The target is a cold shock domain-containing protein from a Thermomicrobiales bacterium.

Target sequence: MQRAVAAAPRVDSSTLPVGTGIVDRFDEVKGFGFIRQSAGGSDVFFHQSSVRGVRPRVGDEVEFRLGQGEKGPRGEEVRVLLNNEDYY

Starting minibinder sequence: SRRLRELAERDFESMSEEEVEAAIEELPEEYRGDEPELWQIVMNSGTPEEIEQAKSIMDEANADALRSLQRLLRLLVRILIRLEEEAARNQ

The predicted pose of the binder on its target:
């Protein structure tokens, strides 16, 4: 008997395709946004609950995993990439 | 479907917030959801042109949230009708 009552078993996000892109839009009130992928293709929806680390802003470069949600593809483990500007 | 076509004929610009919420519940079950989920569906299902329309709507959302939701719903209904027509042609 597999129990489904616990929060969904952790999704091993490390196996999902990795992408990068620029945050094209982000609605901070409703908590979602879109990423314009660096490699081209369709923009990627993400929800703020999938953000790790600092909150993204429009124009930020992000790394993400391309996952599959109930309503179709979405970005998972979205992380703002810190520019090397902080190292100068 | 007949229900989607009836929805498409509504005057979205006159809908109250409550009417928009009721109309969302008239969608096929797999396309119902809260507003972030509706945005996700549009971005995953739209043509490039439809997606650009959605982005334009989102850009105006803070100025008039109800109107933006009305426009998003109209766009979503048109997308769903298109998807049904494409499915019928492929089958």
């Amino acid at each position: 008997m597999q129990r489904a009552v616990a929060a969904a078993p952790r999704v091993d996000s490390s196996t999902l395709p990795v992408g990068t892109g620029i945050v094209d839009r982000f609605d901070e009130v409703k908590g979602f946004g879109f990423i314009r992928q660096s490699a081209g293709g369709s923009d990627v929806f993400f929800h703020q609950s999938s953000v790790r680390g600092v909150r993204p802003r429009v124009g930020d470069e992000v790394e993400f995993r391309l996952g599959q949600g109930e309503k179709g593809p979405r970005g998972e483990e979205v992380r703002v990439l810190l520019n090397n500007e902080d190292y100068y | 479907s007949r229900r989607l076509r009836e929805l498409a004929e509504r005057d979205f610009e006159s809908m109250s917030e409550e009417e928009v919420e009721a109309a969302i519940e008239e969608l096929p079950e797999e396309y119902r959801g809260d507003e972030p989920e509706l945005w996700q569906i549009v971005m995953n299902s739209g043509t490039p042109e439809e997606i650009e329309q959605a982005k334009s709507i989102m850009d105006e959302a803070n100025a008039d949230a109800l109107r933006s939701l009305q426009r998003l719903l109209r766009l979503l209904v048109r997308i769903l009708i298109r998807l049904e027509e494409e499915a019928a042609r492929n089958q």

All structures and effects on binding described here are computed predictions, not measurements.

The first step, E35->Q in the binder's helix 3, placed the variant far below its parent, the starting design, in predicted binding. E35 had rested against target K30 and formed a salt bridge with it. Glutamine is similar in size but uncharged, and the variant had no reliable bound pose, which suggested that the charge mattered. E35 stayed.

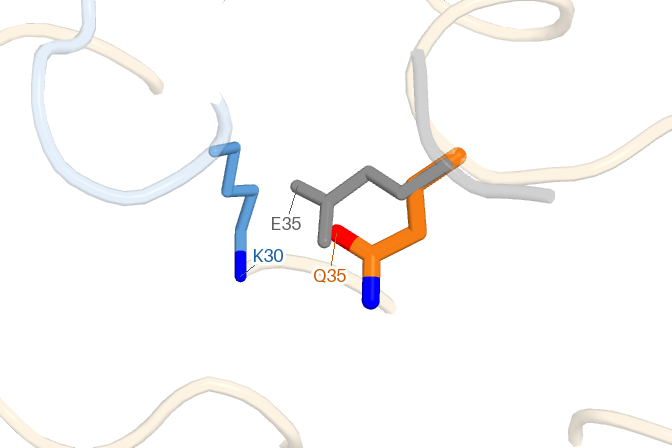
E35->Q beside target K30, with the old side chain in gray, the new one in orange and the target residue in blue. Dashes in these pictures mark polar contacts in a single prediction; some don't hold up in repeat predictions, and the text doesn't count them.

There was reason to expect that M58->F, in helix 4, made binding stronger. Phenylalanine touched the same target residues as methionine had: R25, F26, D27, F32 and F34. Its flat, rigid, nonpolar ring probably fitted this largely aromatic patch better than a flexible chain did. This variant became the parent.

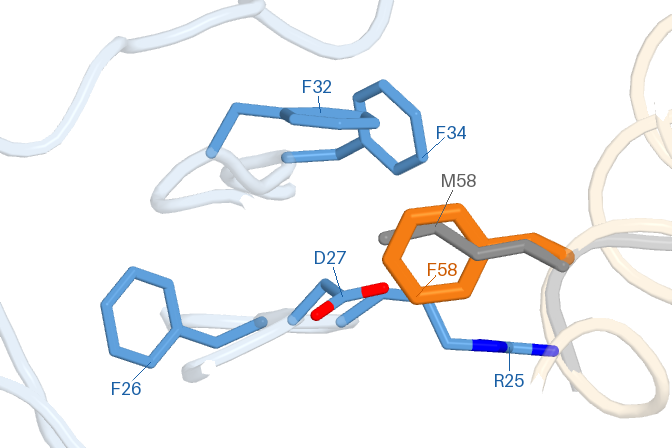
M58->F among target R25, F26, D27, F32 and F34.

The variant combining E35->L and K55->N was predicted to be a far worse binder than the parent, and was dropped. It could not be placed on the target with confidence. In the parent, E35 had paired with target K30, and K55 with target D24 and D43. Neutral side chains cannot form those salt bridges, though the loss could not be assigned to either edit alone.

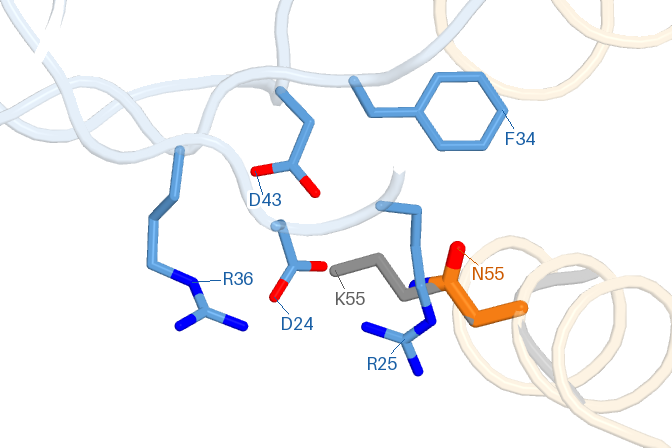
K55->N laid onto the parent's pose, near target D24, R25, F34, R36 and D43.

With P36->A, in helix 3, the modelled bond with the target was stronger than in the parent. Proline had touched target F32 and F45, whereas alanine reached only F32, so the contacts did not explain the gain. A smaller residue without proline's backbone constraint may have let the helix settle more comfortably. The edit was carried forward.

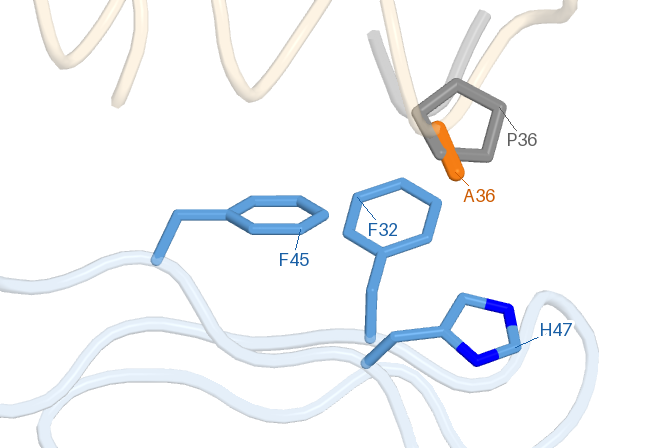
P36->A near target F32, F45 and H47.

Engineering F58->M into this parent gave the target a looser predicted partner. Methionine still met target R25, D27, F32 and F34, but no longer F26. The reversal supported the idea that the ring filled this patch better, and F58 remained.

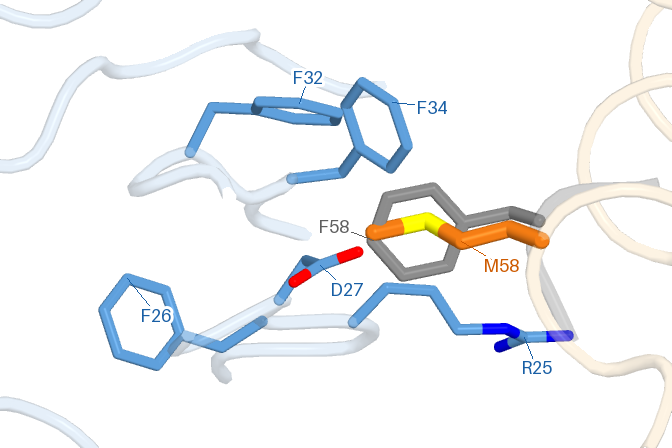
F58->M with target R25, F26, D27, F32 and F34.

The next step paired E35->K with A65->Q, in helix 5, and its computed binding fell below the parent's. K35 made no lasting contact with the target, so the salt bridge to target K30 was gone, while Q65 only grazed target V29 and K30. Binder F58 gained a contact with K30, but binder E30 lost its backbone hydrogen bond to target K71. The charge reversal was a plausible cause, although it was not tested alone. Neither edit was kept.

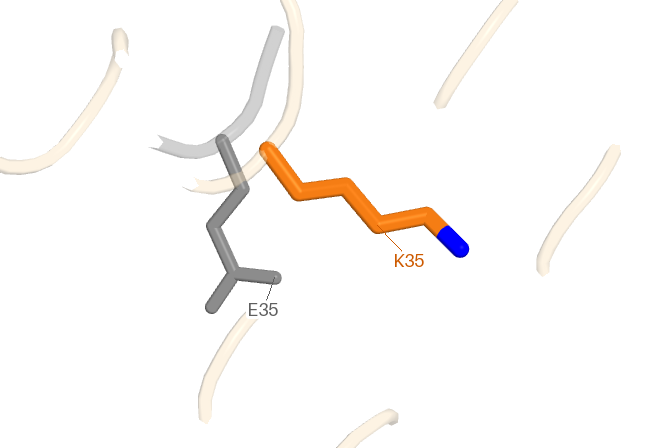
E35->K, with the old binder laid onto the new pose and no target residue close enough to draw.

N62->D, in helix 4, was expected to make binding neither appreciably stronger nor weaker. Asparagine had no consistent target contact in this parent, and aspartate brought a negative charge near target D27. Any repulsion apparently cost little, and the parent was retained.

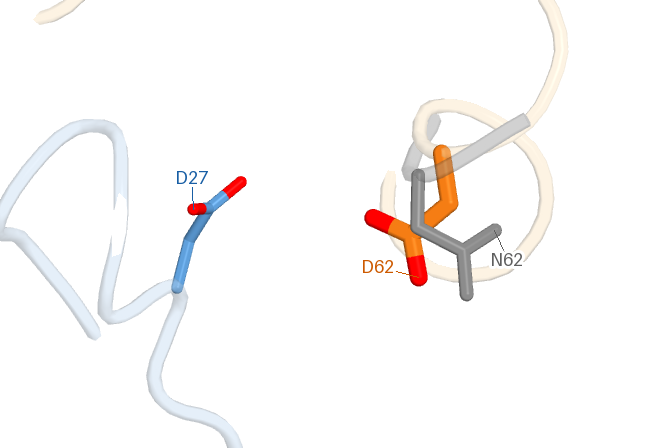
N62->D beside target D27.

The W39->K variant was modelled as a far worse binder than the parent, and was discarded. From helix 3, tryptophan had lain against target F32, F34 and F45, whereas lysine left no dependable pose. Placing a charged, flexible chain against three phenylalanines probably sacrificed much of the nonpolar packing.

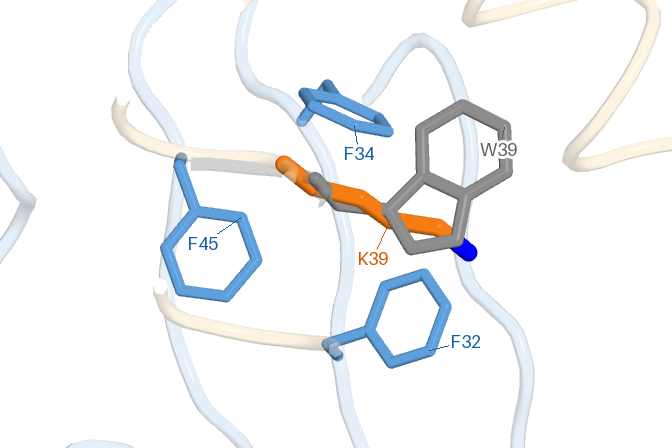
W39->K facing target F32, F34 and F45.

In the N44->R variant, predicted binding was weaker than in the parent. Asparagine, in helix 3, had hydrogen bonded to the target backbone at K71 and P73. Arginine merely leaned on target G72 and P73, and binder E30 and Q40 also lost hydrogen bonds to this stretch. A short amide seemed to suit the exposed backbone better than a long side chain, so N44 stayed.

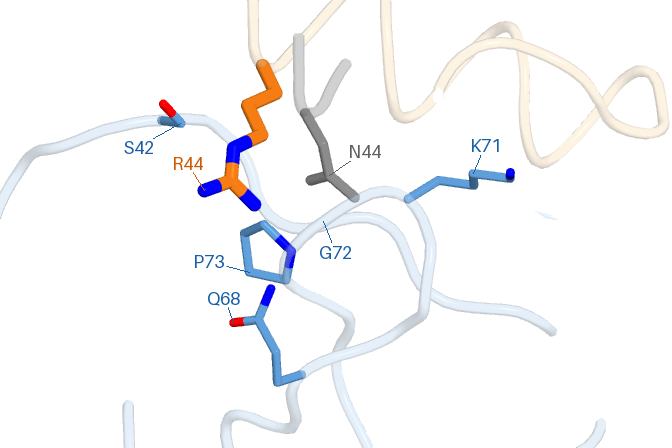
N44->R near target S42, Q68, K71, G72 and P73.

Introducing Y31->E and A36->L together made the binder a far looser partner in the prediction, and both were dropped. Binder Y31, in a loop, had only brushed target K71, while A36 had sat against target F32. The variant had no trustworthy pose. Leucine may have crowded a tight site, or glutamate may have unsettled the loop, but this step could not separate the two.

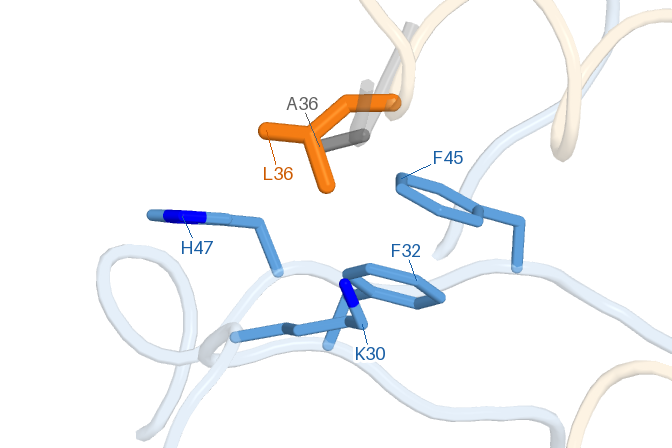
A36->L near target K30, F32, F45 and H47.

R32->A, in the same binder loop, came out below the parent in predicted binding. The backbone hydrogen bond to target K71 survived, since it needs no particular side chain, but binder W39 lost touch with target F45. Arginine may therefore have helped indirectly, by holding the binder's shape. It was retained.

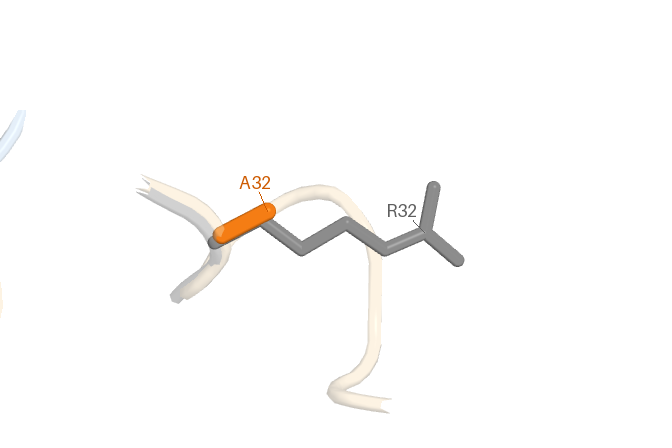
R32->A, with no target residue close enough to draw.

There was reason to expect much weaker binding from F58->I. Of the target patch that phenylalanine had covered, isoleucine reached only F34, and binder A36 also came away from target F32. A nonpolar side chain was apparently not enough when it was short and branched near the backbone. The parent stood.

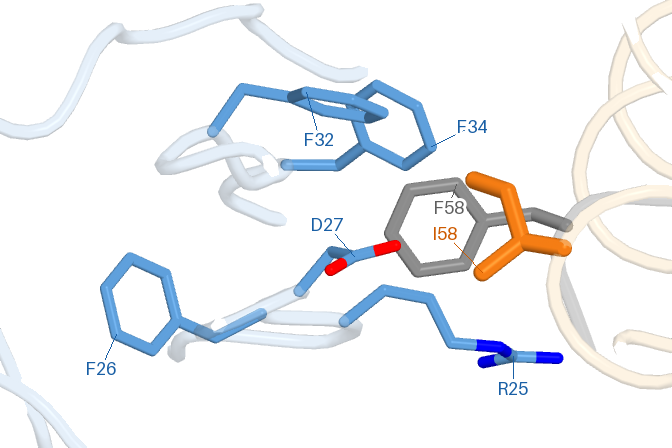
F58->I among target R25, F26, D27, F32 and F34.

E35->Q, tried again now that the parent carried A36 and F58, gave a worse predicted binder and was set aside. This time there was a pose to inspect, in which glutamine only skimmed target K30 and the salt bridge was absent. The penalty was milder than before, but again pointed to a preference for negative charge here.

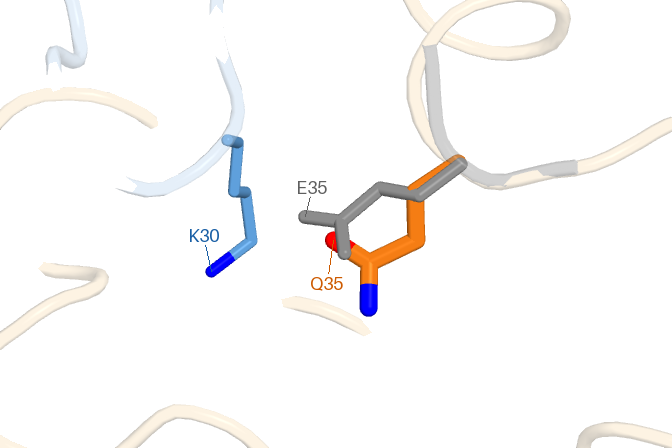
E35->Q next to target K30.

With F58->H, the computed bond with the target was far weaker than in the parent. Histidine kept contact with target R25, F32 and F34 but lost F26 and D27. Its ring is smaller and more polar than phenylalanine's, suggesting that aromatic character alone did not satisfy this patch. F58 was kept.

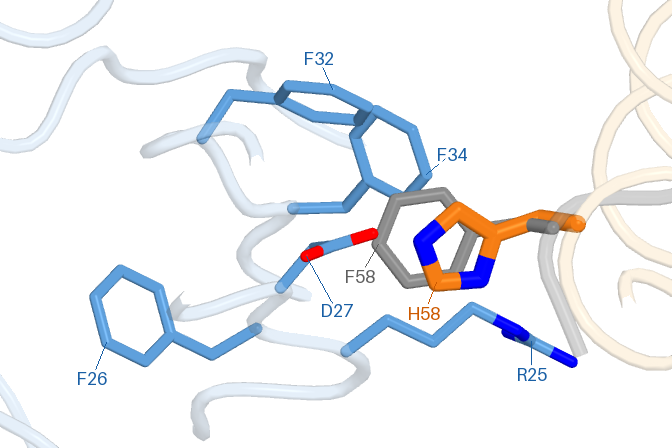
F58->H with target R25, F26, D27, F32 and F34.

Building E37->Q into helix 3 left the target with an essentially unchanged partner, according to the prediction. Both side chains lay against target K71, and glutamate had formed no salt bridge with it. Unlike at binder position 35, the charge here seemed dispensable. With no clear gain, the edit was not adopted.

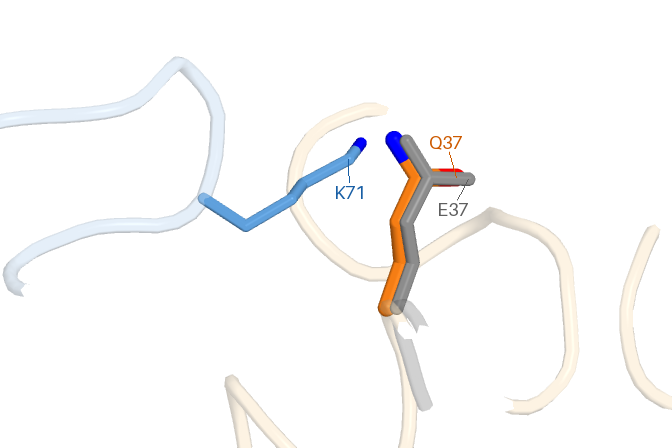
E37->Q beside target K71.

Together, E37->A and W39->F placed the variant above the parent in predicted binding. A37 still touched target K71, and F39 held on to target F32 and F34 while giving up F45. Elsewhere, binder K55 gained contact with target F34 and binder F58 with target K30, while binder E35 no longer nestled against K30. The smaller ring may have let its neighbours settle differently, but neither edit could be credited alone. Both passed into the new parent.

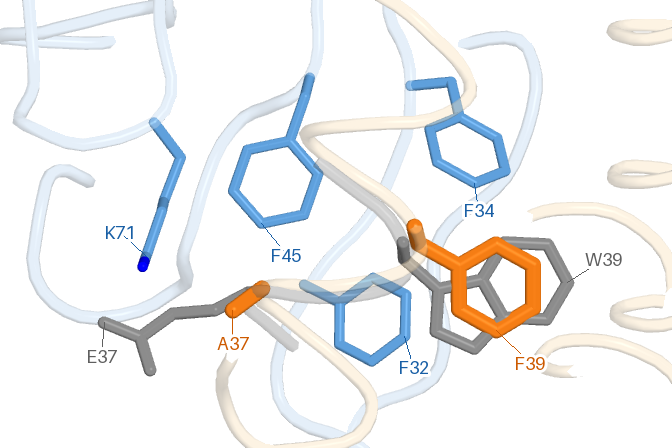
W39->F and E37->A near target F32, F34, F45 and K71.

R32->K combined with A61->I was expected to leave binding about as strong as before. Binder K32 preserved the backbone hydrogen bond to target K71, and I61, in helix 4, turned a glancing contact with target K30 into a fuller one. That extra packing brought no evident net benefit, and neither edit was kept.

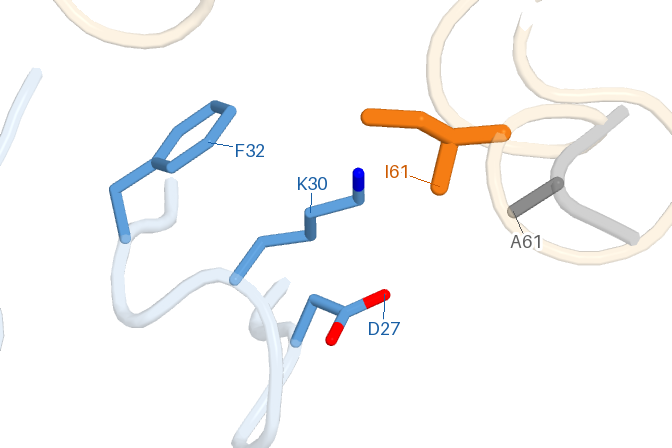
A61->I near target D27, K30 and F32.

The Q40->E variant was predicted to be a better binder than the parent, and replaced it. Glutamate, in helix 3, kept the contacts with target F45, K71 and R74, and exchanged a hydrogen bond to the backbone of target G72 for a salt bridge with R74. The new charge pair probably outweighed both that loss and the approach of binder E52 to the like-charged target D43.

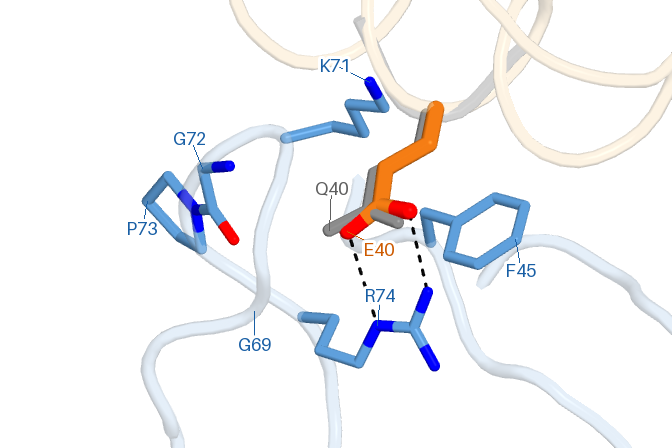
Q40->E among target F45, G69, K71, G72, P73 and R74.

When F58->M was tried in this parent, the modelled bond with the target was far weaker. Methionine touched the same target residues as phenylalanine, but binder N62 lost a hydrogen bond to target D27. Like-charge encounters of binder E52 with target D43 and binder K55 with target R36 also disappeared, so the contacts did not fully explain so large a drop. The fit of the ring was again a likely factor, and F58 stayed.

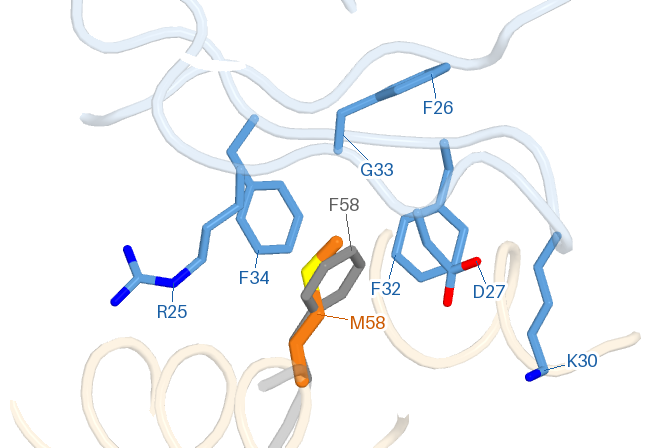
F58->M near target R25, F26, D27, K30, F32 and F34.

The best design carried P36->A, E37->A, W39->F, Q40->E and M58->F. It was predicted to bind far better than the starting design, and its interface was modelled with confidence.

Final sequence: SRRLRELAERDFESMSEEEVEAAIEELPEEYRGDEAALFEIVMNSGTPEEIEQAKSIFDEANADALRSLQRLLRLLVRILIRLEEEAARNQ

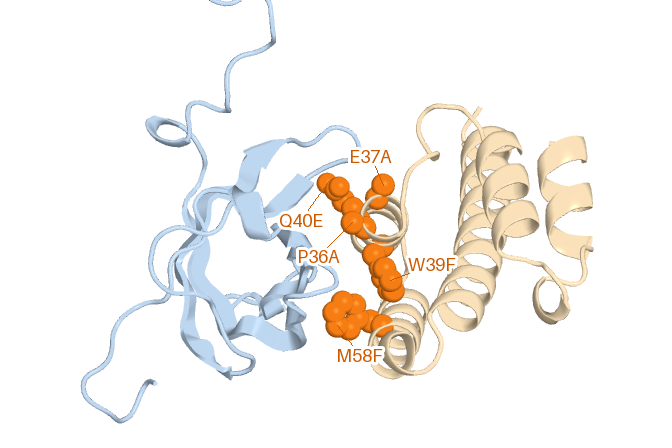
The whole final complex, with the target in pale blue, the binder in pale orange and the side chains that differ from the start as orange spheres.

Against this target, the predictions favored nonpolar rings over the aromatic surface around target F32 and F34. Binder position 58 did best with phenylalanine, ahead of methionine, isoleucine and histidine. Position 39 accepted tryptophan or, alongside A37, phenylalanine, and nearby position 36 did better with alanine than with proline.

Around that core, they favored matched charges, with glutamate at binder position 35 for target K30 and at position 40 for target R74. Binder K55 paired with target D24 and D43, and binder D59 with target R25, although neither was tested alone. The target backbone at K71 and P73 was better served by asparagine than by arginine at binder position 44. The changes to avoid, by these predictions, were removing the negative charge at binder position 35, putting lysine at 39, trimming 32 to alanine, and giving 58 a shorter, more flexible or more polar side chain.